Student: The target is a CS domain-containing protein from Elysia: MAEDARTPTAVVKEVDDNVVSVRLIVEGIQPVMFGDKTRAKNGTVDMKLEPSCLSMVAKVEKPKGHFIVYKYSVKQFPADVDVQLSTWKVKKDVISIKLRKAVAKSWVSLLTGGLEQAEPSSGSEDEEPKIKKENEEIKKEEDPQPVSN

The starting minibinder is: QNIKYLLSPKQYEELMGYWYKFLDYVEDEEKEMYQDRFEMFLEELKKVVPPEFYKLAKEFFKEKFKEFLKNQ

All structures and binding effects here are predicted from modelled interfaces, not measured.

Is the binder worse after replacing R with Y at position 37, in its second helix?

Tutor: Yes, it is predicted to bind worse. R37 only grazes target K92, and the tyrosine only grazes target M33. These faint contacts don't explain the loss. The starting design stays.

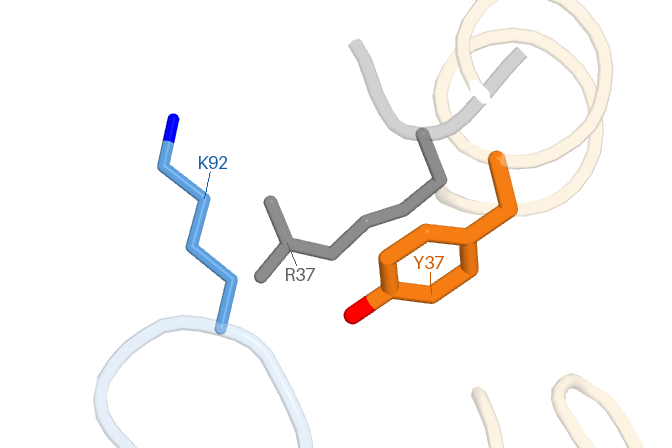
R to Y at position 37 near target K92, with the old side chain gray, the new one orange and target residues blue. Each close-up shows one of several predicted models, with close polar atoms joined by dashes; the discussion ignores those that don't recur across predictions.

Student: Would Y to K at position 25, R to Y at 37 and P to G at 51 leave it binding any differently?

Tutor: Yes, more strongly in the prediction, making this the best design so far. Y25, in the first helix, lay against target P31, M33 and K91. The binder now shifts: K25 hydrogen-bonds to the target's V32 backbone, while Y37 settles against target P31, M33 and K92 and bonds to the K92 backbone. Removing one ring may make room for the other. Position 51, in the third helix, makes no lasting contact.

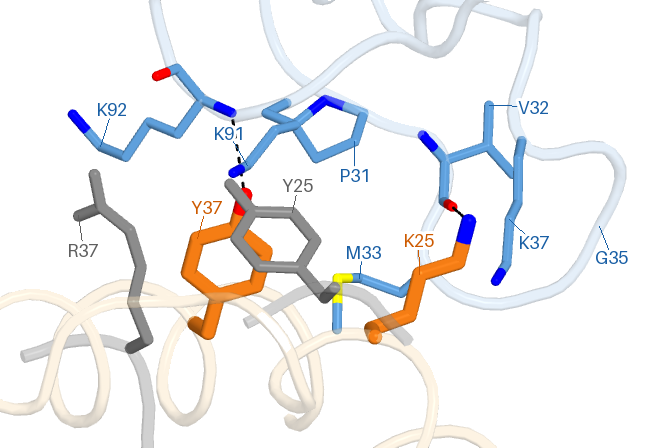
Y to K at position 25 and R to Y at 37, with target P31, V32, M33, K91 and K92.

Student: Which direction does binding move with K back to Y at position 25?

Tutor: Sharply downward, by prediction. The pose shifts, and Y25 regains its old contacts, including the target's K92 backbone. The bond to V32 goes, and binder M33 and D36 leave target K92. Tyrosines at 25 and 37 probably compete for one patch, which would also explain the first design.

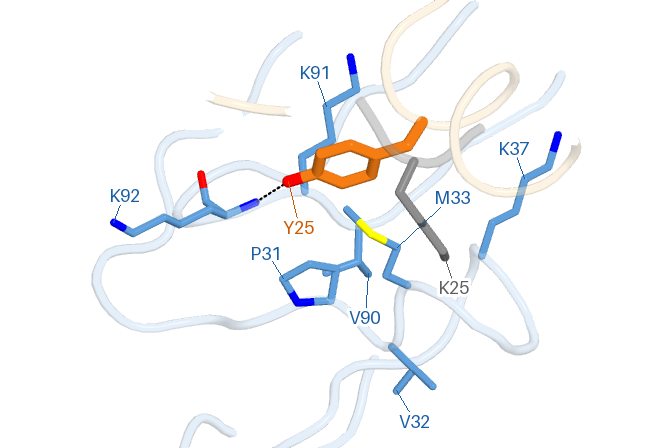
K to Y at position 25, with target P31, V32, M33, K91 and K92.

Student: How do D to W at position 28, M to Q at 33 and E to F at 44 affect the bound state?

Tutor: It is predicted to be greatly destabilised, with no reliable placement of the binder. D28, in the loop between the first two helices, paired with target K89 and K91. In the second helix, binder M33 touched target K92, and E44 bonded to the backbone of target M33 and F34. Aromatic replacements cannot supply the acids' charges, though no single change can be blamed.

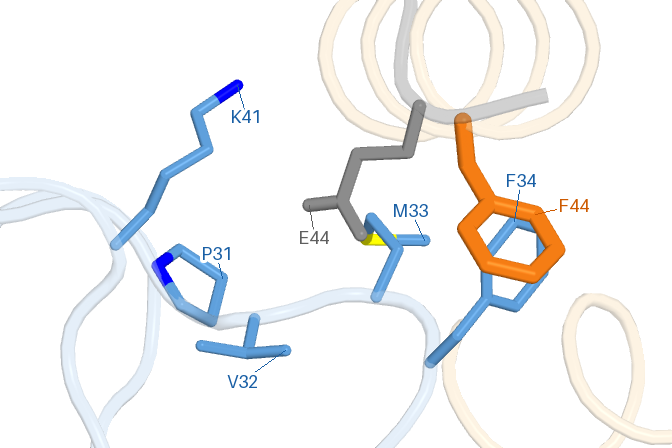
E to F at position 44, laid onto the earlier pose, with target P31, V32, M33, F34 and K41.

Student: Is it a worse binder after K to Y at position 21, E to M at 44 and L to Y at 45?

Tutor: Yes, it is expected to be far worse, and no convincing complex emerges. K21, in the first helix, rested against target F34, which L45 brushed from the second. Added rings may crowd F34, and methionine cannot reproduce E44's hydrogen bonds.

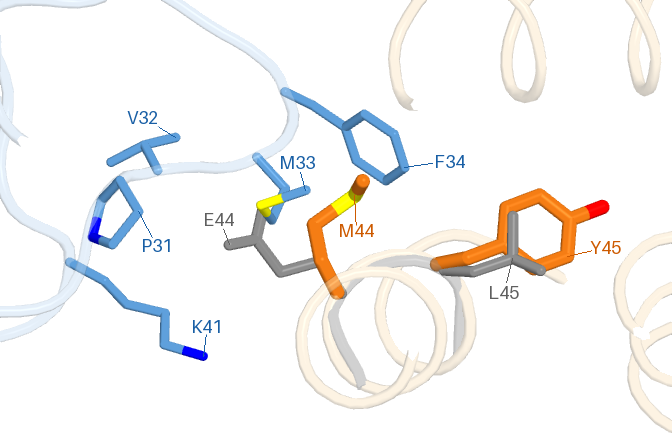
E to M at position 44 and L to Y at 45, laid onto the earlier pose, with target M33, F34 and K41.

Student: Would K to L at position 25, E to D at 29 and E to W at 44 change binding?

Tutor: Yes, predicted binding is much weaker, without a dependable pose. Leucine cannot make K25's bond to target V32, a shorter acid in the loop may miss E29's partner, target K91, and tryptophan puts bulk where E44 met the target backbone. Any of these could matter.

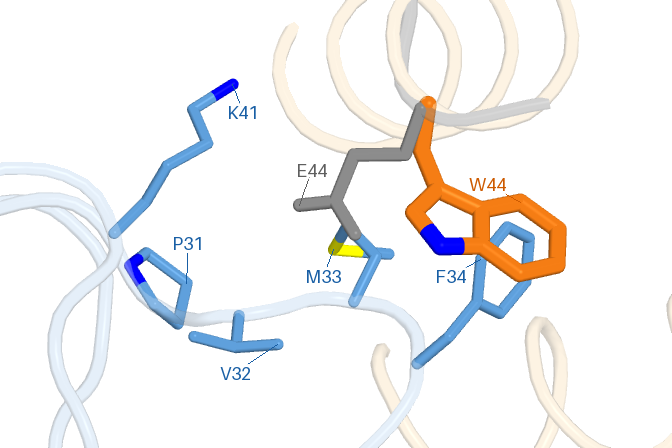
E to W at position 44, laid onto the earlier pose, with target V32, M33, F34 and K41.

Student: Which way does binding move with E to D at position 44?

Tutor: Upward in the model, giving a new best design so far. Aspartate gives up the bond to the target's F34 backbone, but keeps the one to target M33, still touches both residues and adds a salt bridge with K41. The shorter acid seems to position its charge better.

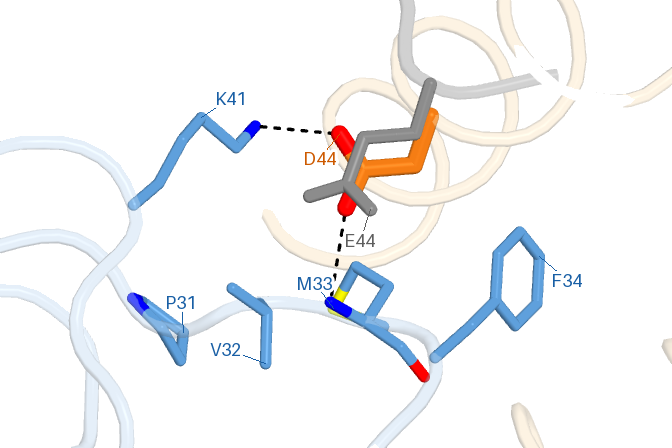
E to D at position 44, with target M33, F34 and K41.

Student: What do K to Q at position 21 and K to R at 25 do to the bound state?

Tutor: They are predicted to stabilise it, and both carry forward in the best design so far. Q21 stays against target F34 and adds a hydrogen bond to the G35 backbone. R25 extends lysine's backbone bonding from target V32 to M33 and G35, despite lying near positive K37. Arginine's broad, donor-rich tip suits a loop with exposed carbonyls, although the replacements share the credit.

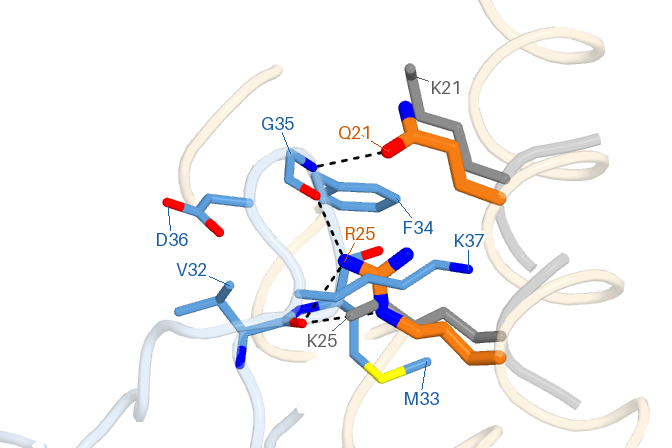
K to R at position 25 and K to Q at 21, with target V32, M33, F34, G35 and K37.

Student: Is the binder worse after D to N at position 44?

Tutor: Yes, far worse by prediction. Asparagine still touches target M33 and F34, but loses the backbone bond and the salt bridge with K41, which now has binder K47's like charge nearby. Since the size hardly changes, the negative charge appears important.

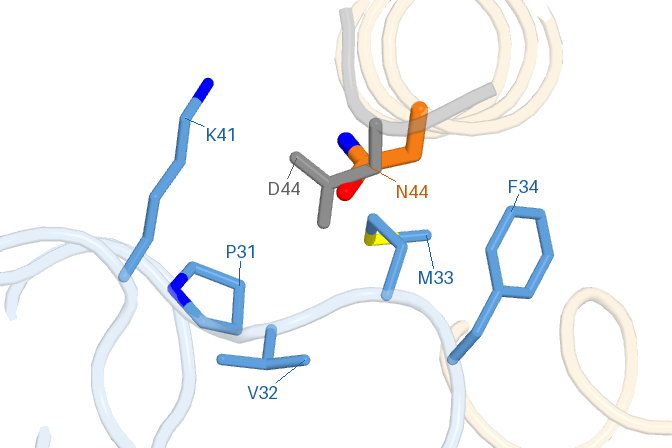
D to N at position 44, with target M33, F34 and K41.

Student: Would Y to M at position 18 and F to L at 41 make any difference?

Tutor: Essentially none is predicted, so the best design so far stands. From the first and second helices, both new side chains touch target F34 as the rings did, though binder L45 loses that contact. Nonpolar surface seems sufficient here, without aromatic rings.

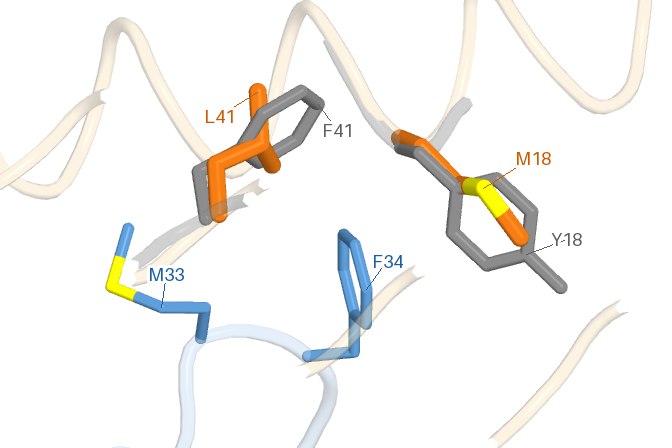
F to L at position 41 and Y to M at 18, with the old binder laid onto the new pose beside target M33 and F34.

Student: Where does binding go with R to N at position 25?

Tutor: Downward, in the prediction. Asparagine keeps the bond to the target's M33 backbone, but loses those to V32 and G35 and no longer lies against target M33 and K37. It is probably too short to span this loop.

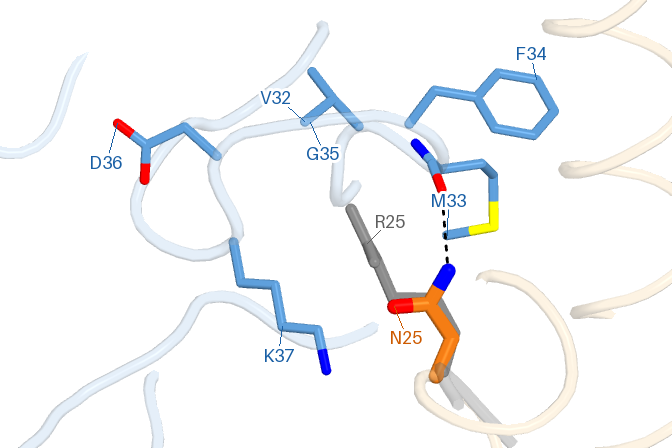
R to N at position 25, with target V32, M33, G35 and K37.

Student: How would you characterise the effect of F to W at position 41 on the bound state?

Tutor: It is strongly destabilised in the model. Tryptophan touches target M33 as well as F34, but binder Q21 loses its bond to G35, and binder E43 its salt bridge with target K41. The larger ring may push neighbouring contacts apart.

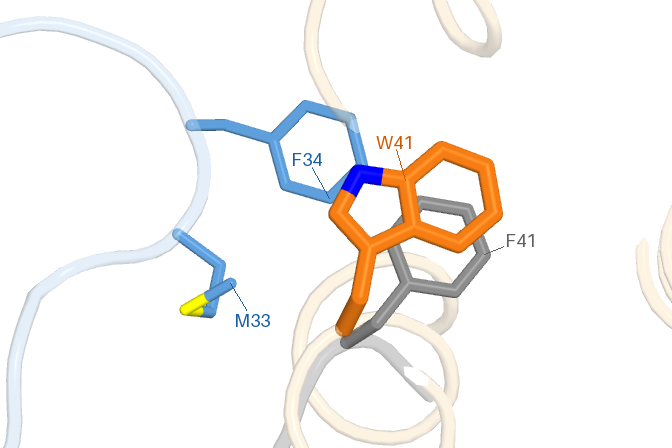
F to W at position 41, with target M33 and F34.

Student: Is it a worse binder after Y to H at position 37 and E to L at 43?

Tutor: Yes, predicted binding is far worse. Histidine keeps tyrosine's contacts with target M33 and K92, while L43, in the second helix, gives up the salt bridge with K41. Binder R25 trades backbone bonds to target M33 and G35 for V90, and target K89 switches from binder D28 to D24. Either replacement could be responsible.

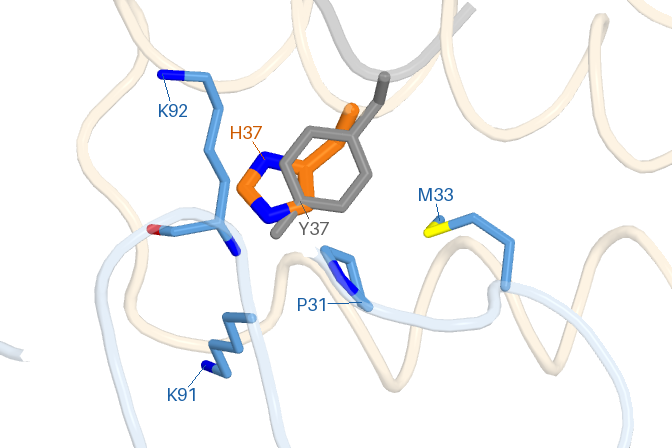
Y to H at position 37, with target P31, M33, K91 and K92.

Student: Would Y to F at position 37 and D to E at 44 alter binding?

Tutor: Yes, it is expected to weaken greatly. Without the hydroxyl, F37 loses the bond to the target's K92 backbone and touches only P31. E44 lacks aspartate's backbone bond and salt bridge, and binder L45 and V48 leave target F34. Glutamate was already the poorer acid here, so the hydroxyl's own contribution is uncertain.

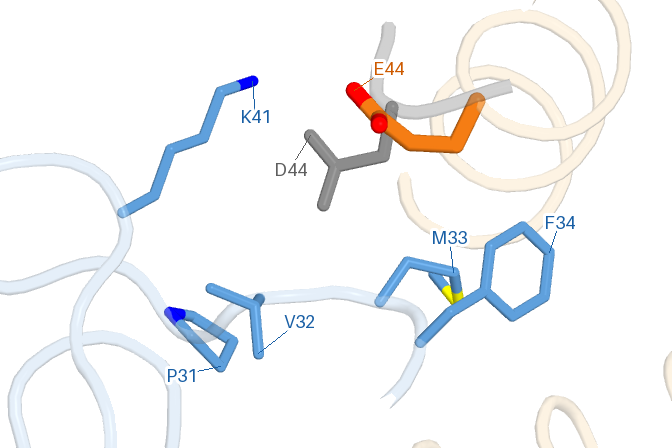
D to E at position 44, with target M33, F34 and K41.

Student: Which direction does binding take with F to R at position 41?

Tutor: Steeply downward by prediction, and the binder finds no trustworthy position. Phenylalanine sat against target F34, so arginine would probably bury a charge in a nonpolar cluster.

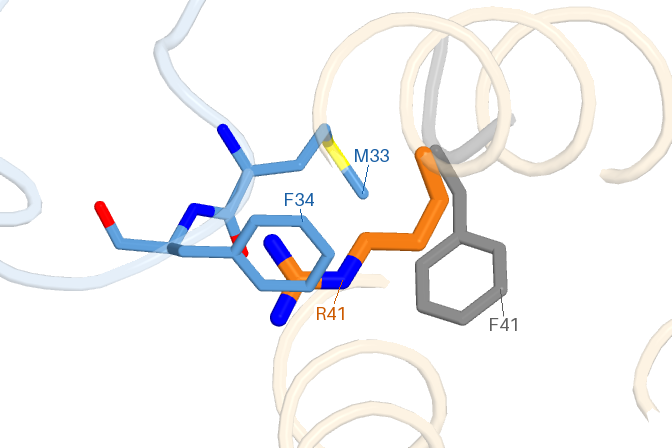
F to R at position 41, laid onto the earlier pose, with target M33 and F34.

Student: How does the bound state respond to Y to F at position 18, E to T at 29 and D to A at 36?

Tutor: It is predicted to be heavily destabilised, with the pose left unresolved. Y18 touched target F34, E29 paired with K91, and binder D36, in the second helix, lay against K92. Removing acids beside these lysines is a plausible cause, but the effects cannot be separated.

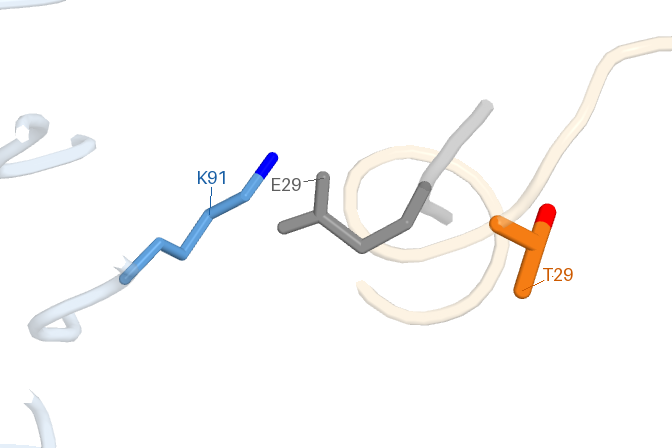
E to T at position 29, with target K91.

Student: Is the binder worse after V to L at position 48, in the second helix?

Tutor: No, it is predicted to bind about the same. Leucine meets target F34 as valine did, while binder R25 loses its bond to the target's M33 backbone. The extra bulk brings no evident benefit, so valine stays.

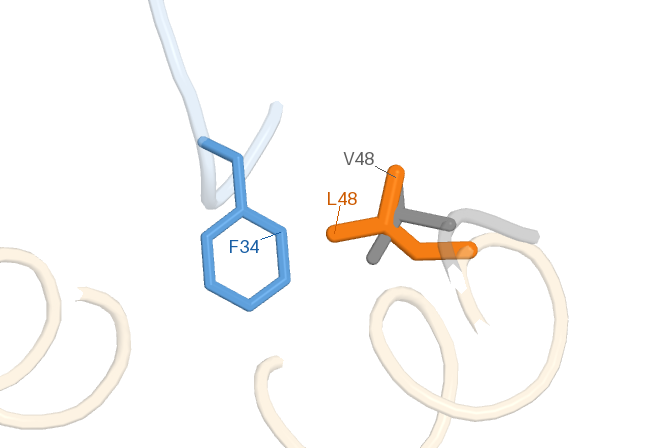
V to L at position 48, with target F34.

Student: Which design is best overall?

Tutor: The one carrying Q21, R25, Y37, D44 and G51. It has a confidently modelled interface and is predicted to bind far better than the start: QNIKYLLSPKQYEELMGYWYQFLDRVEDEEKEMYQDYFEMFLEDLKKVVPGEFYKLAKEFFKEKFKEFLKNQ

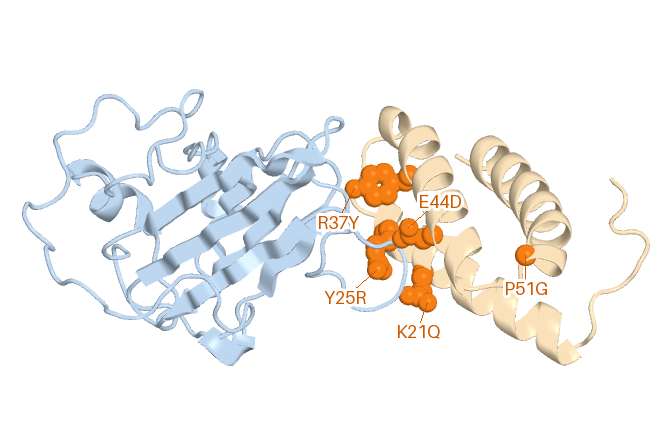
The final complex, with the target pale blue, the binder pale orange and side chains that differ from the start as orange spheres.

Student: What does this target want from a binder?

Tutor: The predictions favor a close fit around the target's loop from P31 to G35. Its F34 is enclosed by binder positions 18, 21, 41, 45 and 48, mostly nonpolar, with phenylalanine or leucine suiting 41. The loop's backbone takes hydrogen bonds from a long donor at 25, arginine in the best design, alongside glutamine at 21. Aspartate at 44 serves both that backbone and target K41.

Around this core, they favor tyrosine at 37 and methionine at 40 against target M33 and K92, and acids at 24, 28, 29 and 43 facing the target's lysines, though those acids were never replaced singly. They disfavor tyrosines at both 25 and 37, a short side chain at 25, tryptophan or arginine at 41, and losing the charge at 44.